Q: The target is the toxin component of a Streptomyces toxin-antitoxin system.

Target sequence: MKRHRDELFDGVMRPLAPAPRELLYAVCAFVSASSGREVRLMLEPFPPGTVSGLWIDLGDHEVIAVEQNTLPVHQMVILGHELWHRREAEDRSGGAAQVAARTDYDLAEERRAERFGRLLGAKFRPFLLGTRSSTPPGERDGRIWESLGGR

Starting minibinder: SIKDVLDEFIDFSKGNFSPKGIKIVEKMKKIVEKMLKDKKITAKERDKKEEELKKQIKKVIDKESEEAKKELRKMLHLYQLLNNILNKLDQ

Here is the predicted structure of the unmutated complex.
Amino acid sequence: MKRHRDELFDGVMRPLAPAPRELLYAVCAFVSASSGREVRLMLEPFPPGTVSGLWIDLGDHEVIAVEQNTLPVHQMVILGHELWHRREAEDRSGGAAQVAARTDYDLAEERRAERFGRLLGAKFRPFLLGTRSSTPPGERDGRIWESLGGR
Amino acid sequence: SIKDVLDEFIDFSKGNFSPKGIKIVEKMKKIVEKMLKDKKITAKERDKKEEELKKQIKKVIDKESEEAKKELRKMLHLYQLLNNILNKLDQ
């Protein structure tokens, strides 16, 4: 897990670090290049109390939607959470085209995805702070598993 | 993934919704699955399905608990989010 975080961070930041506001897009660009499949980032307003991120497999490409109304560090956490689910689904498929066949009750996968999201957010945090105010997140800005479990 | 989110709604509905409310959640899952597989479905057709879901929710909402009402509204808003995402990708 930490090795995957470091590979992703180094791949995005080398040889030249992107501008702070480009970092989320640069992460998805790196994932697209390394996997050979387009992964498109979309920032969207999410409904309160549901989820803050979605990974969507459209067959010819993929979308990761992330909550637009939260802090950049939290957006990176959400992105990392979805990327981990994507990675585990790809490992189940043996690197074939994505099929989203994960069970709802795989709490261990959710815990791993949460941990990876926090690791990624923490690693990028020093490079994101120059792009945000000190304003705390909105009241519905929480962890992705809290939104799924909070129904 | 969106499949996981929809399955969580279904599981919650089985313990907390009326039989008609459960059918609405199951219908939404089928509509979303078709929308993701069939690229020929238009924005107009997705809007029509949204209006159908609203009407069905309206028919059962007064018989549902306050918690079930809240979850049905969240489900509808999630559909609207997905429809907005797909509309942007069609451009």

All structures and outcomes here are computed predictions, and none has been confirmed by experiment.

What does L82I+L89G do to the binder?

A: The modelled interface deteriorates. Binder L89, on helix 4, rests against the target's R40, M42 and V63, whereas glycine offers only a backbone hydrogen bond to R40. Binder position 82 loses a faint contact with target I56, and the pose shifts, pulling binder S1 off target W55 and binder K74 off target G49. The missing leucine side chain is a plausible cause, but the replacements are not separated.

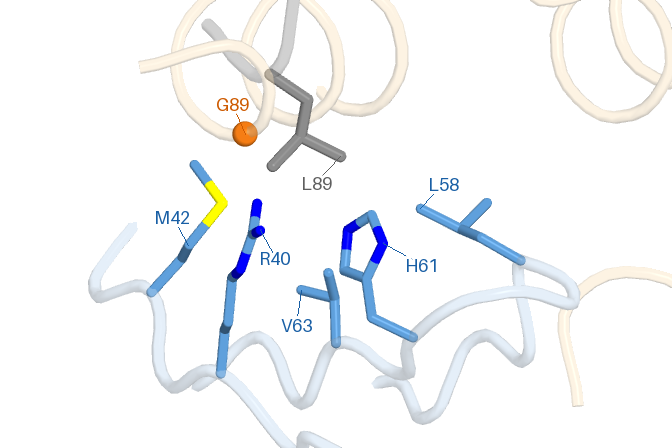
L89G beside target R40, M42 and V63, with the old side chain gray, the new residue orange and target residues blue. Here and below, any dashes link polar atoms that lie close in one sampled model; the text follows the consensus of the predictions, so the two can differ.

Q: What about D4K, in the binder's first helix?

A: The modelled interface is essentially unchanged. Aspartate has no lasting contact, and lysine forms a salt bridge with target E110. Exposed charge pairs often yield little because water competes for them, which may apply here. The starting design remains the current lead.

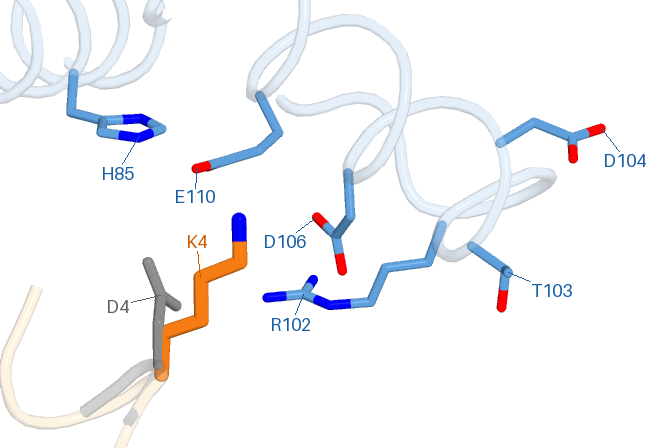
D4K with target H85, D106 and E110.

Q: And S1T, at the binder's N-terminus?

A: With threonine, the modelled interface deteriorates. Both residues lie against target W55, so the contacts don't explain the difference. Serine stays.

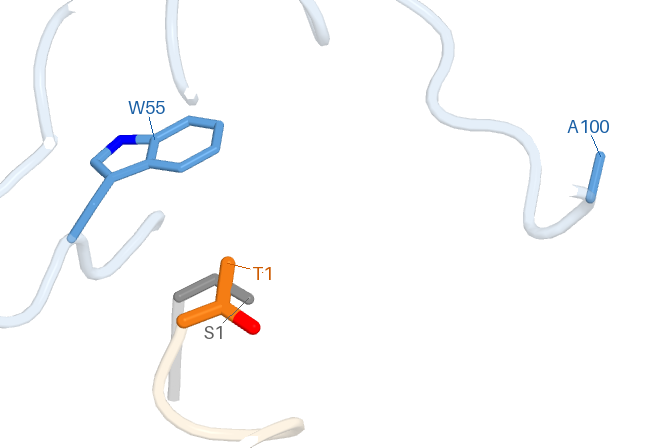
S1T next to target W55 and A100.

Q: How does E67R fare?

A: The modelled interface holds level. Neither charge at this helix 4 position engages the target consistently. A hydrogen bond appears elsewhere, between binder N84 and target E44, but the replacement is not kept.

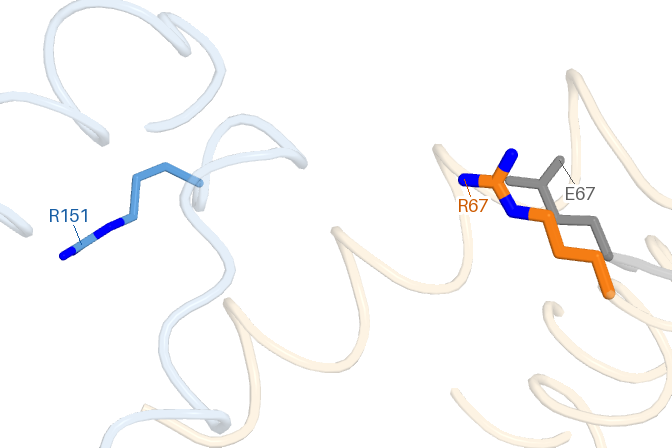
E67R and target R151.

Q: What happens with F12L+E71H?

A: There is no real change in the modelled interface. These binder positions, on helices 1 and 4, make no sustained target contact before or after, which probably accounts for their tolerance. Neither replacement is carried forward.

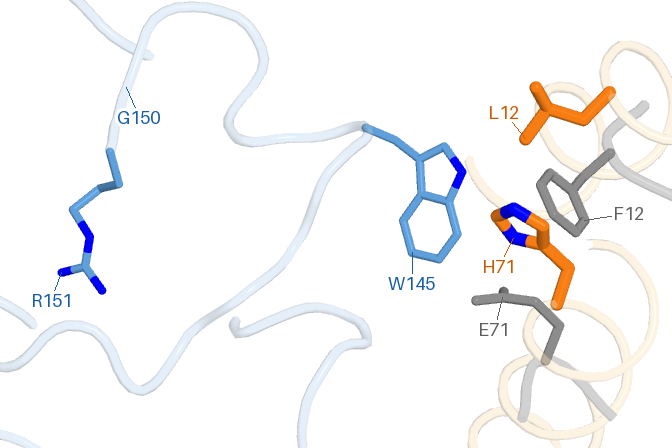
F12L+E71H with target W145, G150 and R151.

Q: And V5I+I85Y?

A: The modelled interface deteriorates sharply, and the binder can no longer be placed reliably. In the current lead, binder V5 touches target V51, while binder I85 sits against target M42, E44 and I56. Both replacements add bulk where the surfaces already meet. Crowding by the tyrosine ring is a reasonable guess, though the isoleucine could also be responsible.

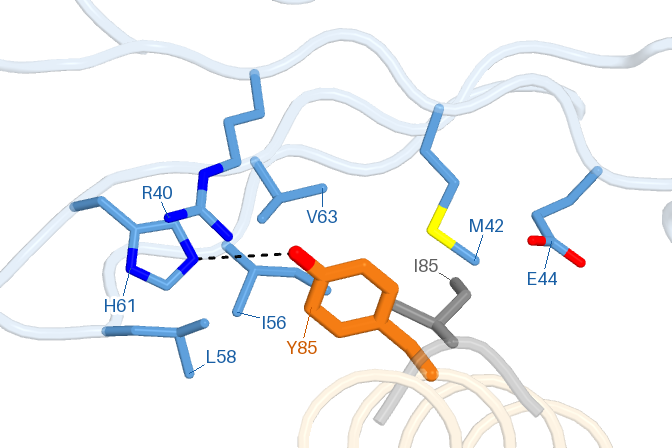
I85Y among target M42, E44 and I56.

Q: What does D4M do?

A: The modelled interface improves. Where aspartate finds no partner, methionine lies against target H85. Its flexible, nonpolar chain can cover a histidine ring, and it removes a negative charge near target D106, E109 and E110. Since lysine also removes that charge without benefit, the nonpolar contact is the likelier explanation. D4M enters the current lead.

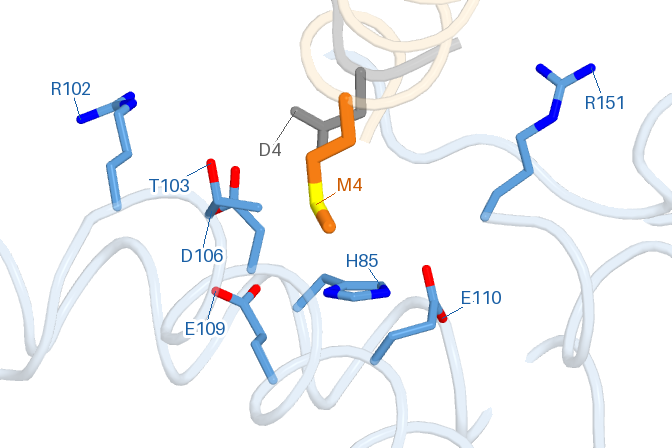
D4M with target H85, D106, E109 and E110.

Q: How about K74E+L78K, on helix 4?

A: This pair makes the modelled interface deteriorate severely. Binder K74 hydrogen-bonds to the backbone of target G49 and leans on G49 and T50, while binder L78 grazes target P47 and L54. Neither new residue holds a contact. Glutamate cannot donate lysine's hydrogen bond, and a charge at 78 may suit its nonpolar neighbours poorly. Binder L36 also leaves target I56, and binder I85 leaves target E44. Both replacements are dropped.

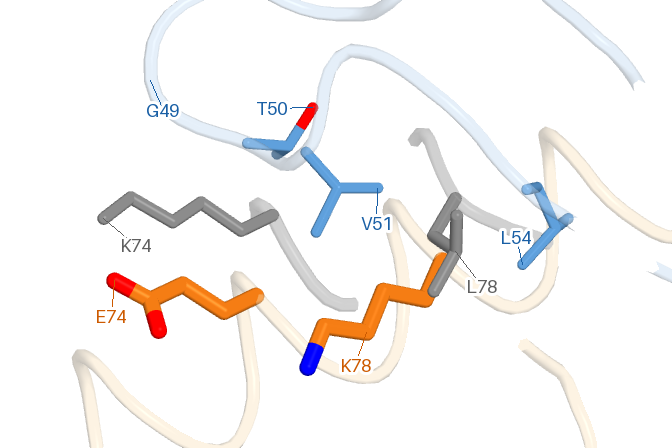
K74E+L78K near target G49, T50, V51 and L54.

Q: What follows from L86V+K88A?

A: The modelled interface deteriorates greatly. Binder K88 lies along target M42 and E44 and forms a salt bridge with the latter; alanine merely brushes target R40 and M42. The shorter valine at 86 gives up a light touch on target L58. Binder L36 gains contact with that leucine, but binder K39 loses its hydrogen bond to the L58 backbone. Lysine's combination of reach and charge probably matters, although this trial cannot isolate it. The current lead stands.

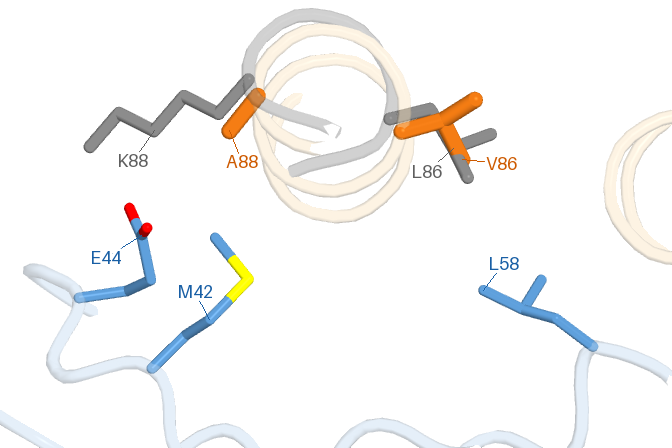
L86V+K88A with target M42, E44 and L58.

Q: And K3E, in helix 1?

A: It leaves the modelled interface about where it was. Binder K3 sits near the similarly charged target R102. Glutamate removes that apparent repulsion but forms no stable contact of its own, so lysine stays.

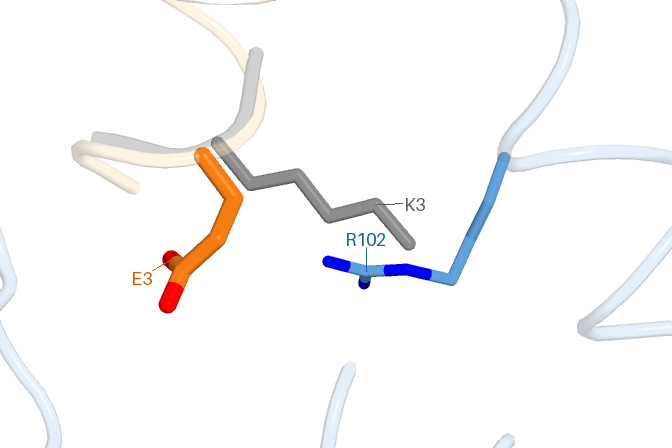
K3E beside target R102.

Q: What does I2L+E8K bring?

A: Here the modelled interface improves. Binder I2 touches target L54 and makes a backbone-to-backbone hydrogen bond with target W55. Leucine keeps both and also reaches target I56, perhaps because branching farther from the backbone suits this nonpolar strand. Binder position 8 goes from no regular contact to skimming target E110. Either replacement could contribute, and both join the current lead.

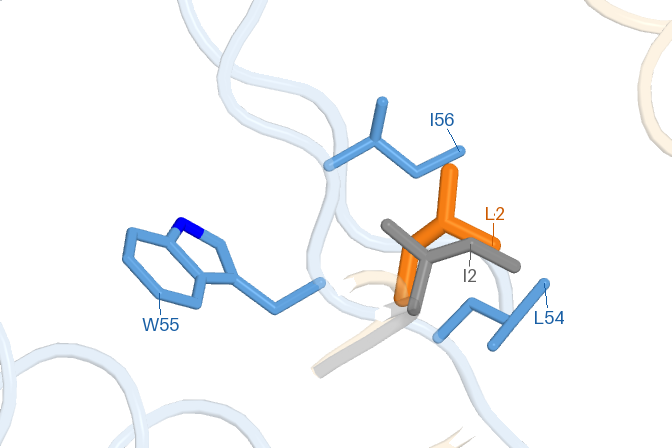
I2L against target L54, W55 and I56.

Q: What about L36D+K74Q?

A: The modelled interface deteriorates drastically, leaving no trustworthy pose. Binder L36, on helix 2, normally meets target I56, an unfavourable neighbour for charged aspartate. Glutamine at 74 is shorter than lysine and uncharged, so it may not hold target G49 and T50. Both trials that replace binder K74 fare badly, but each includes another replacement, so its importance remains an inference. Neither is kept.

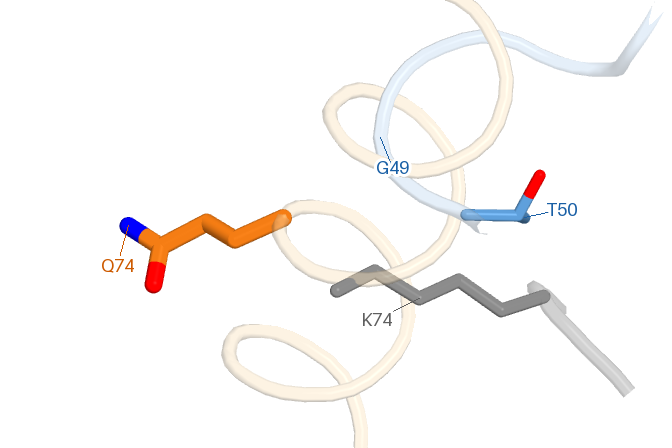
K74Q, overlaid on the earlier design's pose, with target G49 and T50.

Q: How does L89E turn out?

A: The modelled interface deteriorates. Glutamate retains leucine's contacts with target M42 and V63, forms a salt bridge with target R40 and hydrogen-bonds to target H61. Elsewhere, however, binder S1, L36 and I85 lose contact with target W55, I56 and E44, respectively. Taken with the glycine variant, this suggests that a nonpolar side chain here helps seat the whole binder. Leucine stays.

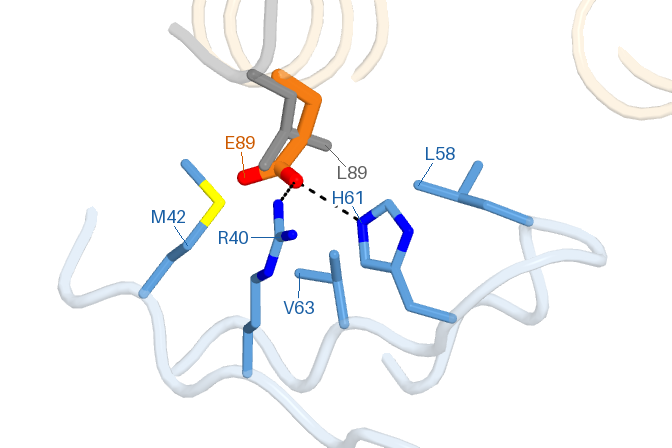
L89E among target R40, M42, H61 and V63.

Q: And L2I+M4D?

A: Restoring these starting residues makes the modelled interface deteriorate. Binder position 2 keeps target L54 but loses I56 and the backbone hydrogen bond with W55. Aspartate gives up methionine's contacts with target H85 and E109, and binder S1 loses a backbone hydrogen bond to target E82. Binder K8 is still present, so it apparently cannot compensate. The current lead keeps L2 and M4.

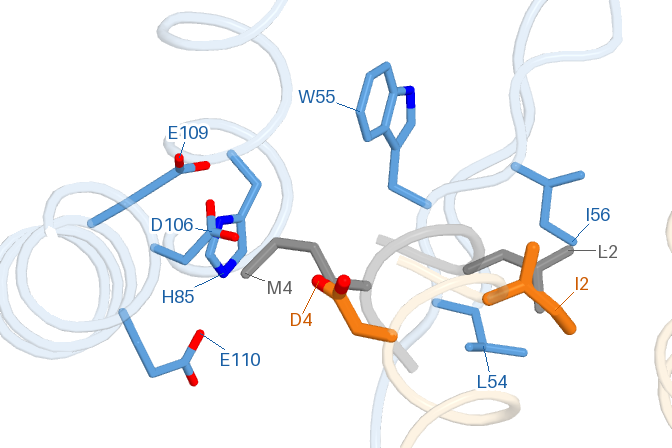
L2I+M4D with target L54, W55, I56, H85 and E109.

Q: What does L6V+H77G do?

A: The modelled interface improves. Binder position 6, in helix 1, has no persistent target contact with either residue. Binder H77 rests on target P47, which glycine hardly reaches, but neighbouring binder L78 now settles against target P47 and T50. Removing histidine may let that leucine approach, though valine's share is unknown. The gain comes despite binder L36, L81 and K88 losing packing against target I56, P47 and E44, respectively. Both replacements are kept.

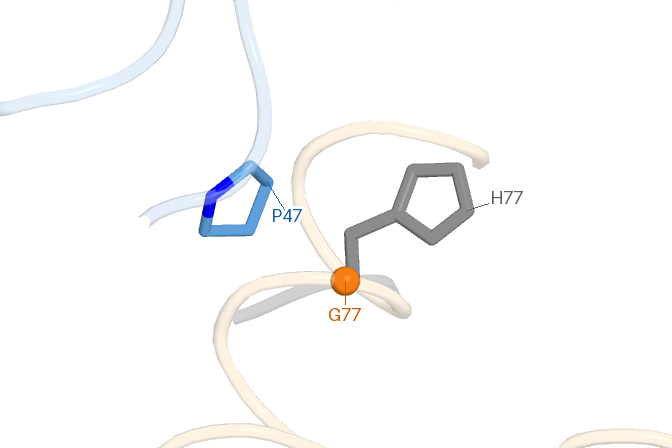
H77G beside target P47.

Q: Which design comes out best overall?

A: The one carrying I2L+D4M+L6V+E8K+H77G. Its interface is confidently predicted and greatly improved over the start.

Final sequence: SLKMVVDKFIDFSKGNFSPKGIKIVEKMKKIVEKMLKDKKITAKERDKKEEELKKQIKKVIDKESEEAKKELRKMLGLYQLLNNILNKLDQ

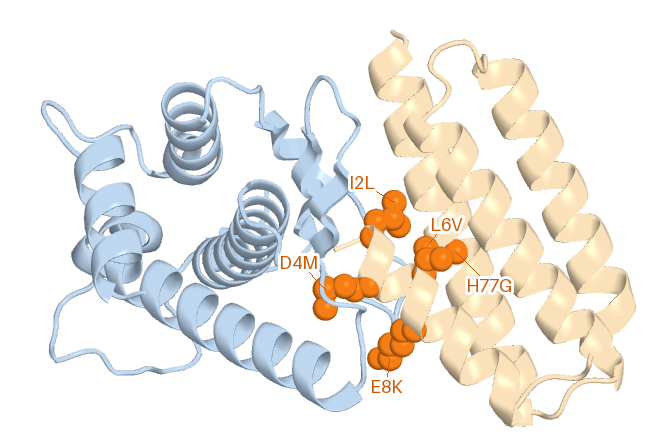
The final complex, with the target pale blue, the binder pale orange and side chains that differ from the start shown as orange spheres.

Q: What does this target want from a binder?

A: The predictions favor nonpolar contacts from the binder's N-terminus and helix 4, flanked by lysines. At the N-terminus, that means serine at 1 by target W55, leucine at 2 on target L54 and I56, methionine at 4 against target H85 and E109, and valine at 5 on target L54.

Along helix 4, binder L78 covers target P47 and T50, possibly helped by glycine at 77. Binder L81, I85, L86 and L89 cover the target surface formed by R40, M42, E44, F46, I56, L58 and V63. Binder K74 holds the backbone of target G49, binder N84 and K88 engage target E44, and binder K39 meets target L58 and D60.

The predictions disfavor threonine at binder position 1, aspartate at 4 and glutamate at 89. Less certainly, since these come from paired replacements, they argue against extra bulk at 5 or 85, charge at 36 or 78, replacing K74, and trimming 86, 88 or 89. New salt bridges at 4 and 89 bring no predicted gain, and nonpolar side chains fare better at both.